A glycine in one helix of OBP45, from the hoverfly Episyrphus balteatus, is the most distinctive residue of this site. It has no side chain, so it leaves a stretch of helix backbone open between two leucines.

Target sequence: MLAALASAANNLQMREDCARELQIKNYQRNTIPEGHLGKCFMKCMYEKNGVYDKENGFNIEKIYNEIKKHHSPRIAEGELLGLVENCVKESNKADDPCERVYRSSVCFDKLD

Starting nanobody: EVQLVESGGGLVQAGGSLRLSCVASGITISGNVIAWYRQPPGNERDWVATIYQALIIYADSVKGRFTVSRDNAKNTLYLQMNSLEPEDTATYYCWDFMNGIWGQGTLVTVSS

Every structure here is computed, and the effect of each swap is inferred from how a model rates the predicted interface, with nothing measured. Numbering is sequential along each chain and follows no antibody scheme.

At the start, the binder's V33 (CDR1) and F97 (CDR3) both cover that glycine, target G82. From CDR2, Y52, L55 and I57 gather around target L81. Framework W47 rests against target E77 and G78, and M98 of CDR3 lies along target K89.

## Mutant 1: M98Q

M98Q is predicted to be helpful. The methionine leans on target K89, whereas the glutamine forms a hydrogen bond to target E85. An amide plausibly suits this charged edge of the site better than a nonpolar chain of similar length. This mutant becomes the current lead.

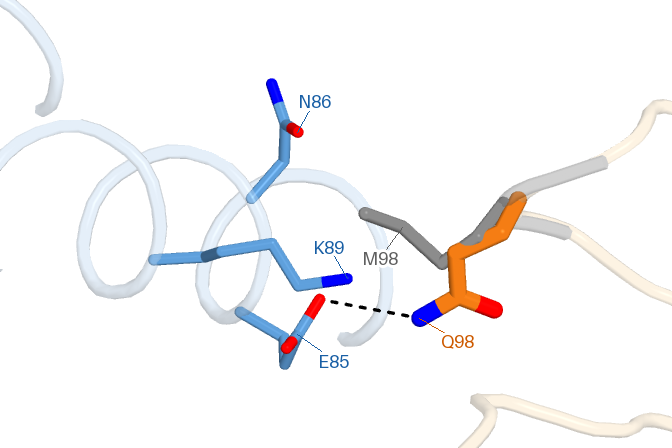
M98Q beside target E85, N86 and K89, with the old side chain in gray, the new one in orange and target residues in blue. Dashes in these pictures mark polar contacts in a single prediction; only those that persist from model to model count as bonds in the text.

## Mutant 2: F97V

F97V ranks far lower than the current lead. The phenylalanine lies across target G82 and L83, and with valine the model cannot place the nanobody reliably. A flat ring can settle closely over a glycine, and a short, branched side chain probably cannot span that surface. F97 stays.

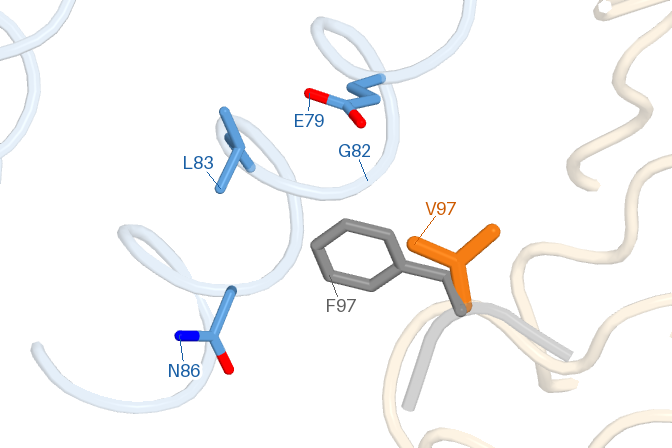
F97V with target E79, G82, L83 and N86.

## Mutant 3: I57V+F97Y

I57V+F97Y is predicted to be harmless, ranking about level with the current lead. In CDR2, the shorter V57 still meets target Y64 but no longer reaches L81. In CDR3, Y97 covers target G82 and L83 as phenylalanine does, so most of the original contact survives. Neither swap is carried forward.

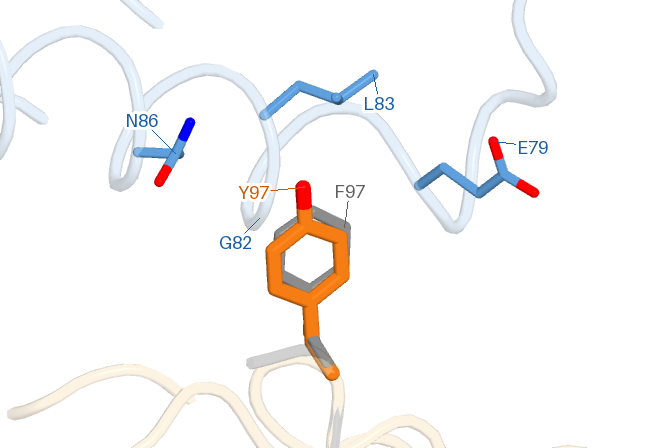
The F97Y swap near target E79, G82, L83 and N86.

## Mutant 4: V33Y+T50I+Y52F+F97Q

V33Y+T50I+Y52F+F97Q underperforms in silico by a wide margin and is dropped. No dependable complex emerges. In the current lead, V33 fits against target G82 and E85, T50 grazes G78 and L81, and Y52 meets I60 and E85. Tyrosine at 33 may crowd the helix, and glutamine at 97 removes the ring over G82, but the four effects cannot be separated.

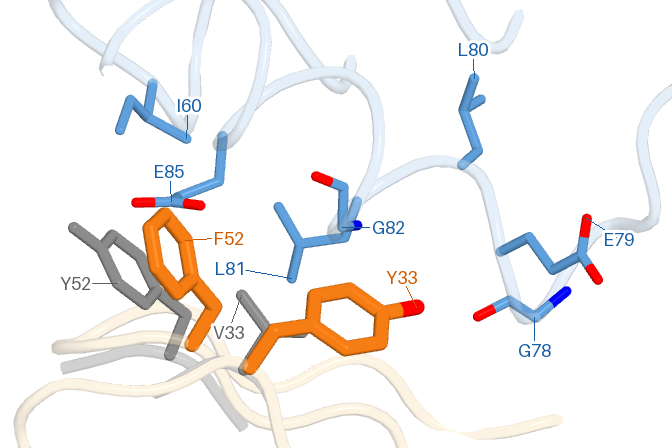
V33Y and Y52F, laid onto the current lead's pose, among target residues including I60, L81, G82 and E85.

## Mutant 5: F97Y

With F97Y alone, predicted binding is weaker, and the current lead stands. The tyrosine stays on target G82 but loses L83, perhaps because accommodating the hydroxyl shifts the ring. The same swap keeps both contacts alongside I57V in mutant 3, so its cost seems to depend on context. The contacts do not show how I57V would compensate.

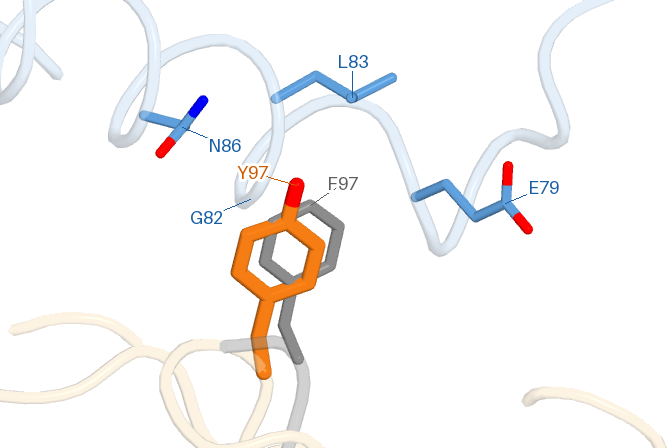
F97Y shown against target E79, G82, L83 and N86.

## Mutant 6: Y52W

Y52W leaves the ranking essentially unchanged. Tryptophan touches target I60 and E85, just as tyrosine does. This CDR2 position apparently has room for a larger ring, but the extra surface finds no new partner. The swap is not kept.

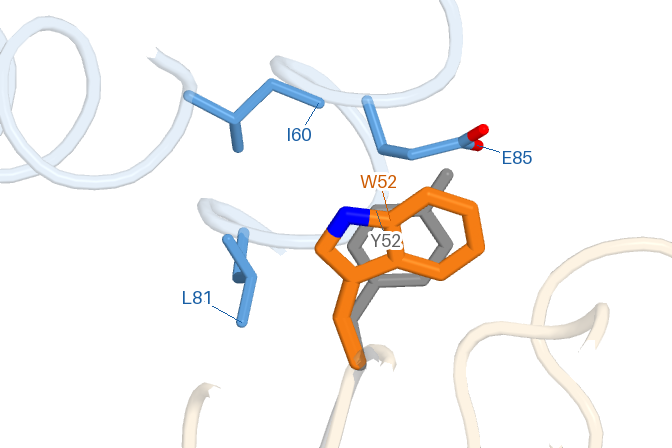
Y52W next to target I60, L81 and E85.

## Mutant 7: T50I+Y52F+L55F+Q98R

T50I+Y52F+L55F+Q98R is predicted to be very harmful and is discarded. The nanobody's placement becomes too uncertain to read new contacts. Arginine replaces the glutamine bonded to target E85 and may bring positive charge near K89. Isoleucine adds bulk where T50 skims target G78 and L81, while the other swaps alter side chains facing I60 and E61. Any of these could contribute.

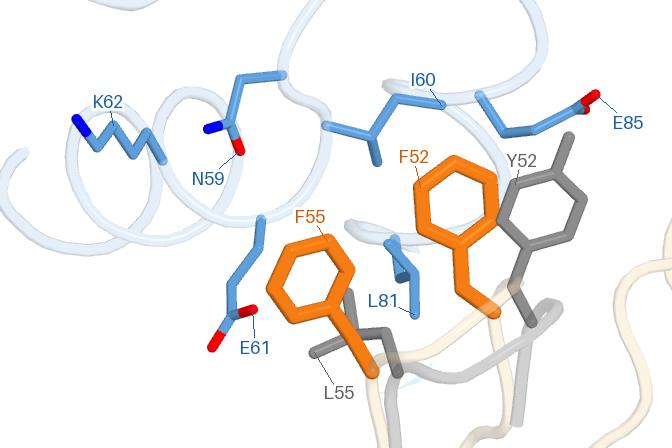
Y52F and L55F, superimposed on the current lead's pose, near target I60, E61, L81 and E85.

## Mutant 8: V33S+L55N+I57W+F97N

Predicted binding is much weaker for V33S+L55N+I57W+F97N, and the model settles on no clear arrangement. Three nonpolar side chains that together cover target L81, G82 and L83 turn polar, while a bulky tryptophan replaces I57 beside target Y64. Loss of hydrophobic cover is a likely cause, though no single swap can be blamed. The current lead is unchanged.

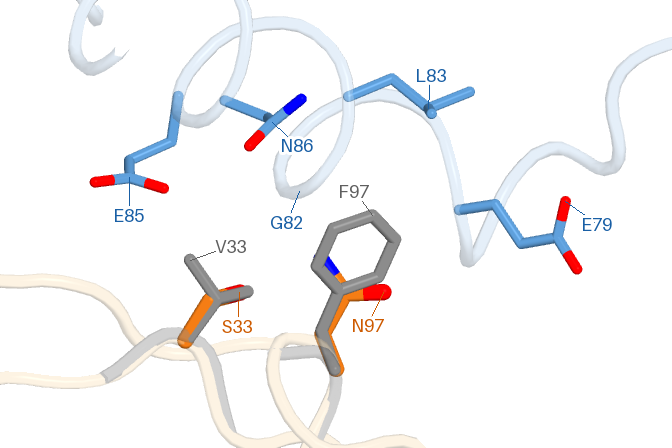
F97N and V33S, placed on the current lead's pose, with target E79, G82, L83, E85 and N86.

## Mutant 9: I57Y+F97L

I57Y+F97L ranks far lower and is set aside, with no trustworthy docking to inspect. Leucine keeps position 97 hydrophobic but lacks the flat face that phenylalanine presents to target G82 and L83. Tyrosine may also be too large for the place I57 occupies against target Y64 and L81.

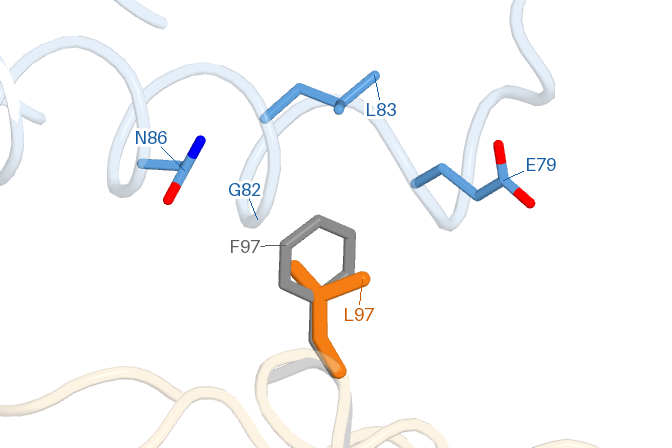
F97L, overlaid on the current lead's pose, by target E79, G82, L83 and N86.

## Mutant 10: Y52P+F97Y

Y52P+F97Y underperforms heavily in silico and is not retained. Its binding geometry is unresolved. F97Y alone costs less, which suggests that the proline adds to the damage. It removes the ring lying on target I60 and E85, and its constrained backbone may distort CDR2.

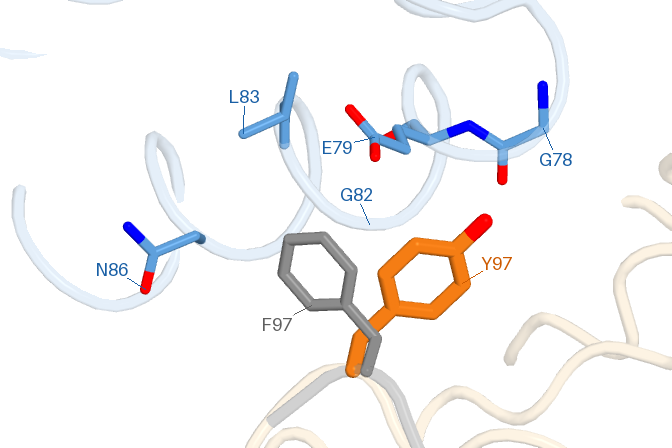
F97Y, mapped onto the current lead's pose, with target G78, E79, G82, L83 and N86.

## Mutant 11: F97I

F97I is predicted to be strongly harmful. Isoleucine only brushes target G82 and loses L83 altogether. Taken with F97V, this suggests that hydrophobicity is not enough here and that the ring's shape and reach matter. The current lead keeps F97.

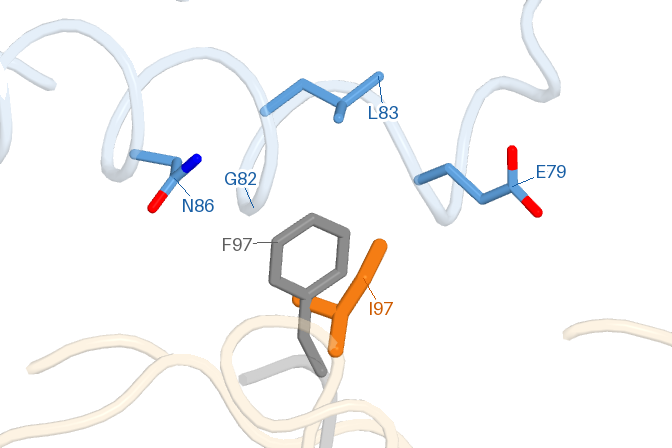
F97I alongside target E79, G82, L83 and N86.

## Mutant 12: A54S

A54S is predicted to be harmless, with no real gain. Neither alanine nor serine makes a consistent contact with the target from this CDR2 position, so the added hydroxyl probably faces solvent. A54 remains.

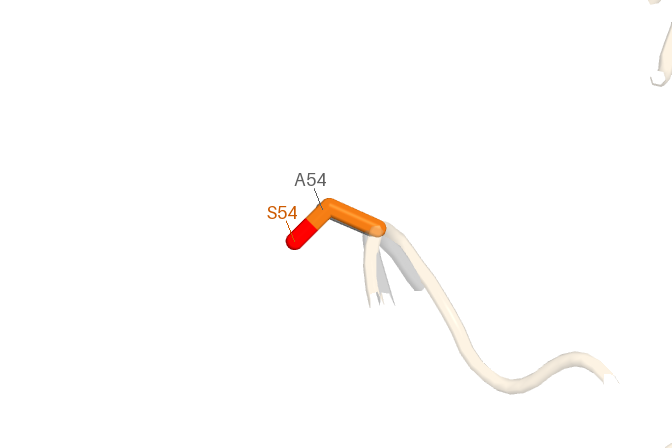
A54S, with no target residue near enough to be drawn.

## Mutant 13: Y52L+L55F

Y52L+L55F outperforms the current lead in silico. L52 keeps the contact with target E85 and trades I60 for L81. F55 retains target E61 and L81 and also reaches Y64. The pair seems to build a better hydrophobic enclosure around L81, even though the hydrogen bond from binder Q98 to target E85 disappears.

Neither swap is tested alone, so the credit is shared. L55F also appears in mutant 7, a reminder that a poor combination does not rule out each of its parts. Both swaps join M98Q in the current lead.

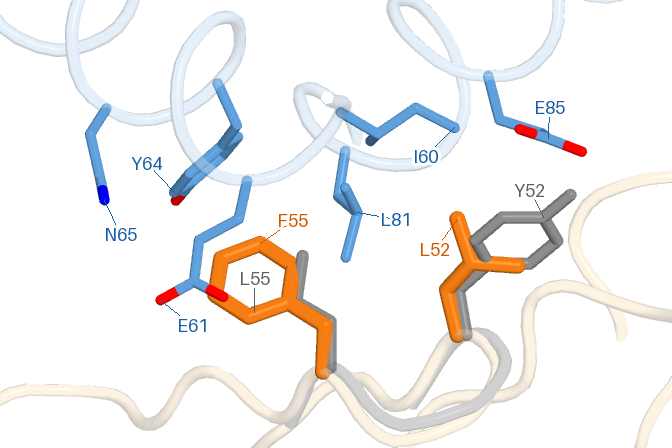
L55F and Y52L among target I60, E61, Y64, N65, L81 and E85.

## Mutant 14: G31D+N32G+Q53R+G100R

Predicted binding is stronger with G31D+N32G+Q53R+G100R. In CDR2, Q53 has no lasting partner, but R53 forms a salt bridge with target E85. In CDR1, D31 only skims target K89, as the glycine does, and positions 32 and 100 make no stable contact before or after. Pairing a long, positive side chain with the glutamate is the most evident explanation, although no mutant isolates it. All four swaps enter the current lead.

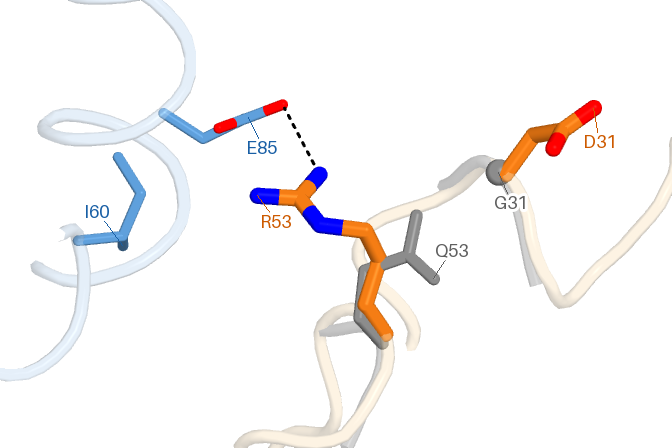
Q53R and G31D with target I60 and E85.

## Mutant 15: L52V

L52V ranks about the same as the current lead. Valine preserves the contacts with target L81 and E85. Elsewhere, binder D31 gains a backbone hydrogen bond to target K89, binder Q98 bonds to target N86 and K89, and binder K63 no longer sits close to the like-charged target K68. These changes look favorable, so the contacts do not explain the flat result. L52 is kept.

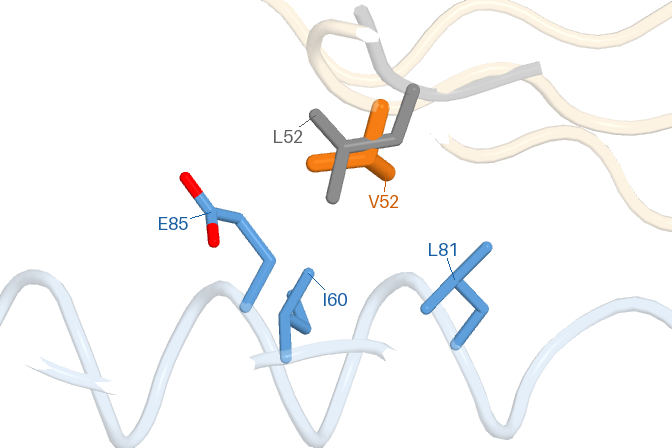
L52V near target I60, L81 and E85.

## Mutant 16: V33T+T50S+F55Y+F97L

V33T+T50S+F55Y+F97L ranks much lower, yields no convincing complex and is dropped. In the current lead, V33 meets target G82 and E85, T50 and F55 both touch L81, and F97 spans E79, G82 and L83. The swaps look conservative, but they add hydroxyls at 33 and 55, trim 50 and remove the ring at 97. That last change fits the earlier losses, though its share here is unknown.

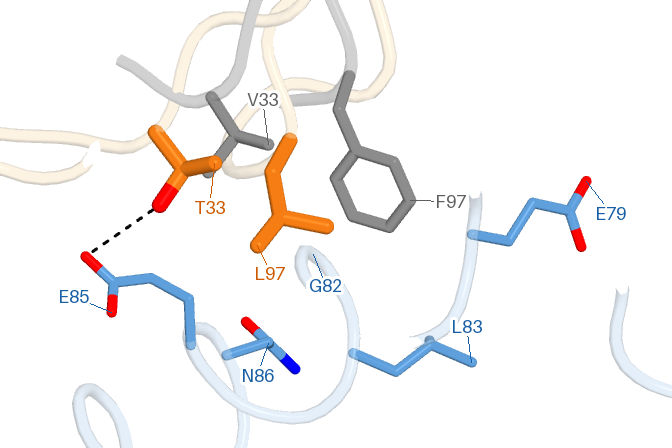
F97L and V33T, laid onto the current lead's pose, with target E79, G82, L83, E85 and N86.

## The resulting design

Mutant 14 is the best design overall: EVQLVESGGGLVQAGGSLRLSCVASGITISDGVIAWYRQPPGNERDWVATILRAFIIYADSVKGRFTVSRDNAKNTLYLQMNSLEPEDTATYYCWDFQNRIWGQGTLVTVSS

It carries G31D+N32G+Y52L+Q53R+L55F+M98Q+G100R and ranks far higher than the starting nanobody. Confidence in its predicted interface is moderate, and whether it really binds is unknown.

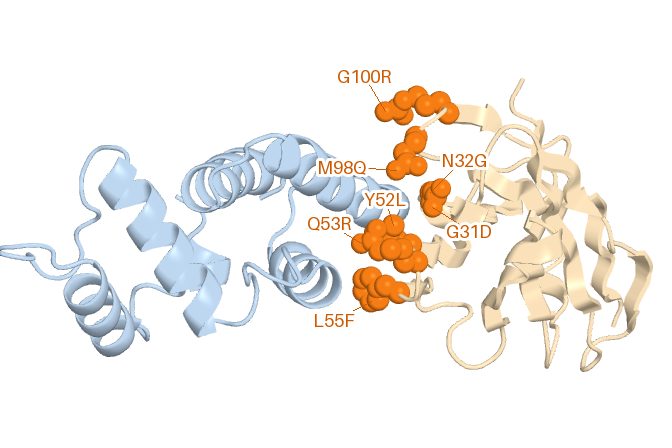
The whole final complex, with the target in pale blue, the binder in pale orange and side chains that differ from the start as orange spheres.

Against this target, the predictions favor a binder that covers the L81, G82 and L83 stretch with closely fitting nonpolar side chains. The clearest preference is phenylalanine at binder position 97, over G82. Around target L81 and Y64, they favor leucine or valine at 52 together with phenylalanine at 55, supported by I57 and T50. Binder V33 and W47 complete the modelled footprint, though neither is tested alone.

At the rim, the predictions favor a polar partner for target E85, supplied first by Q98 and in the final design by R53. Binder K63 remains near target K68, a possible repulsion that no swap tests directly.

They argue against removing the ring at 97, since every mutant without it ranks far lower, and even tyrosine there is neutral at best. Proline at 52 also looks best avoided, as do combinations that make the nonpolar core polar or add bulk at 33, 50 or 57, although those swaps are only seen alongside other changes.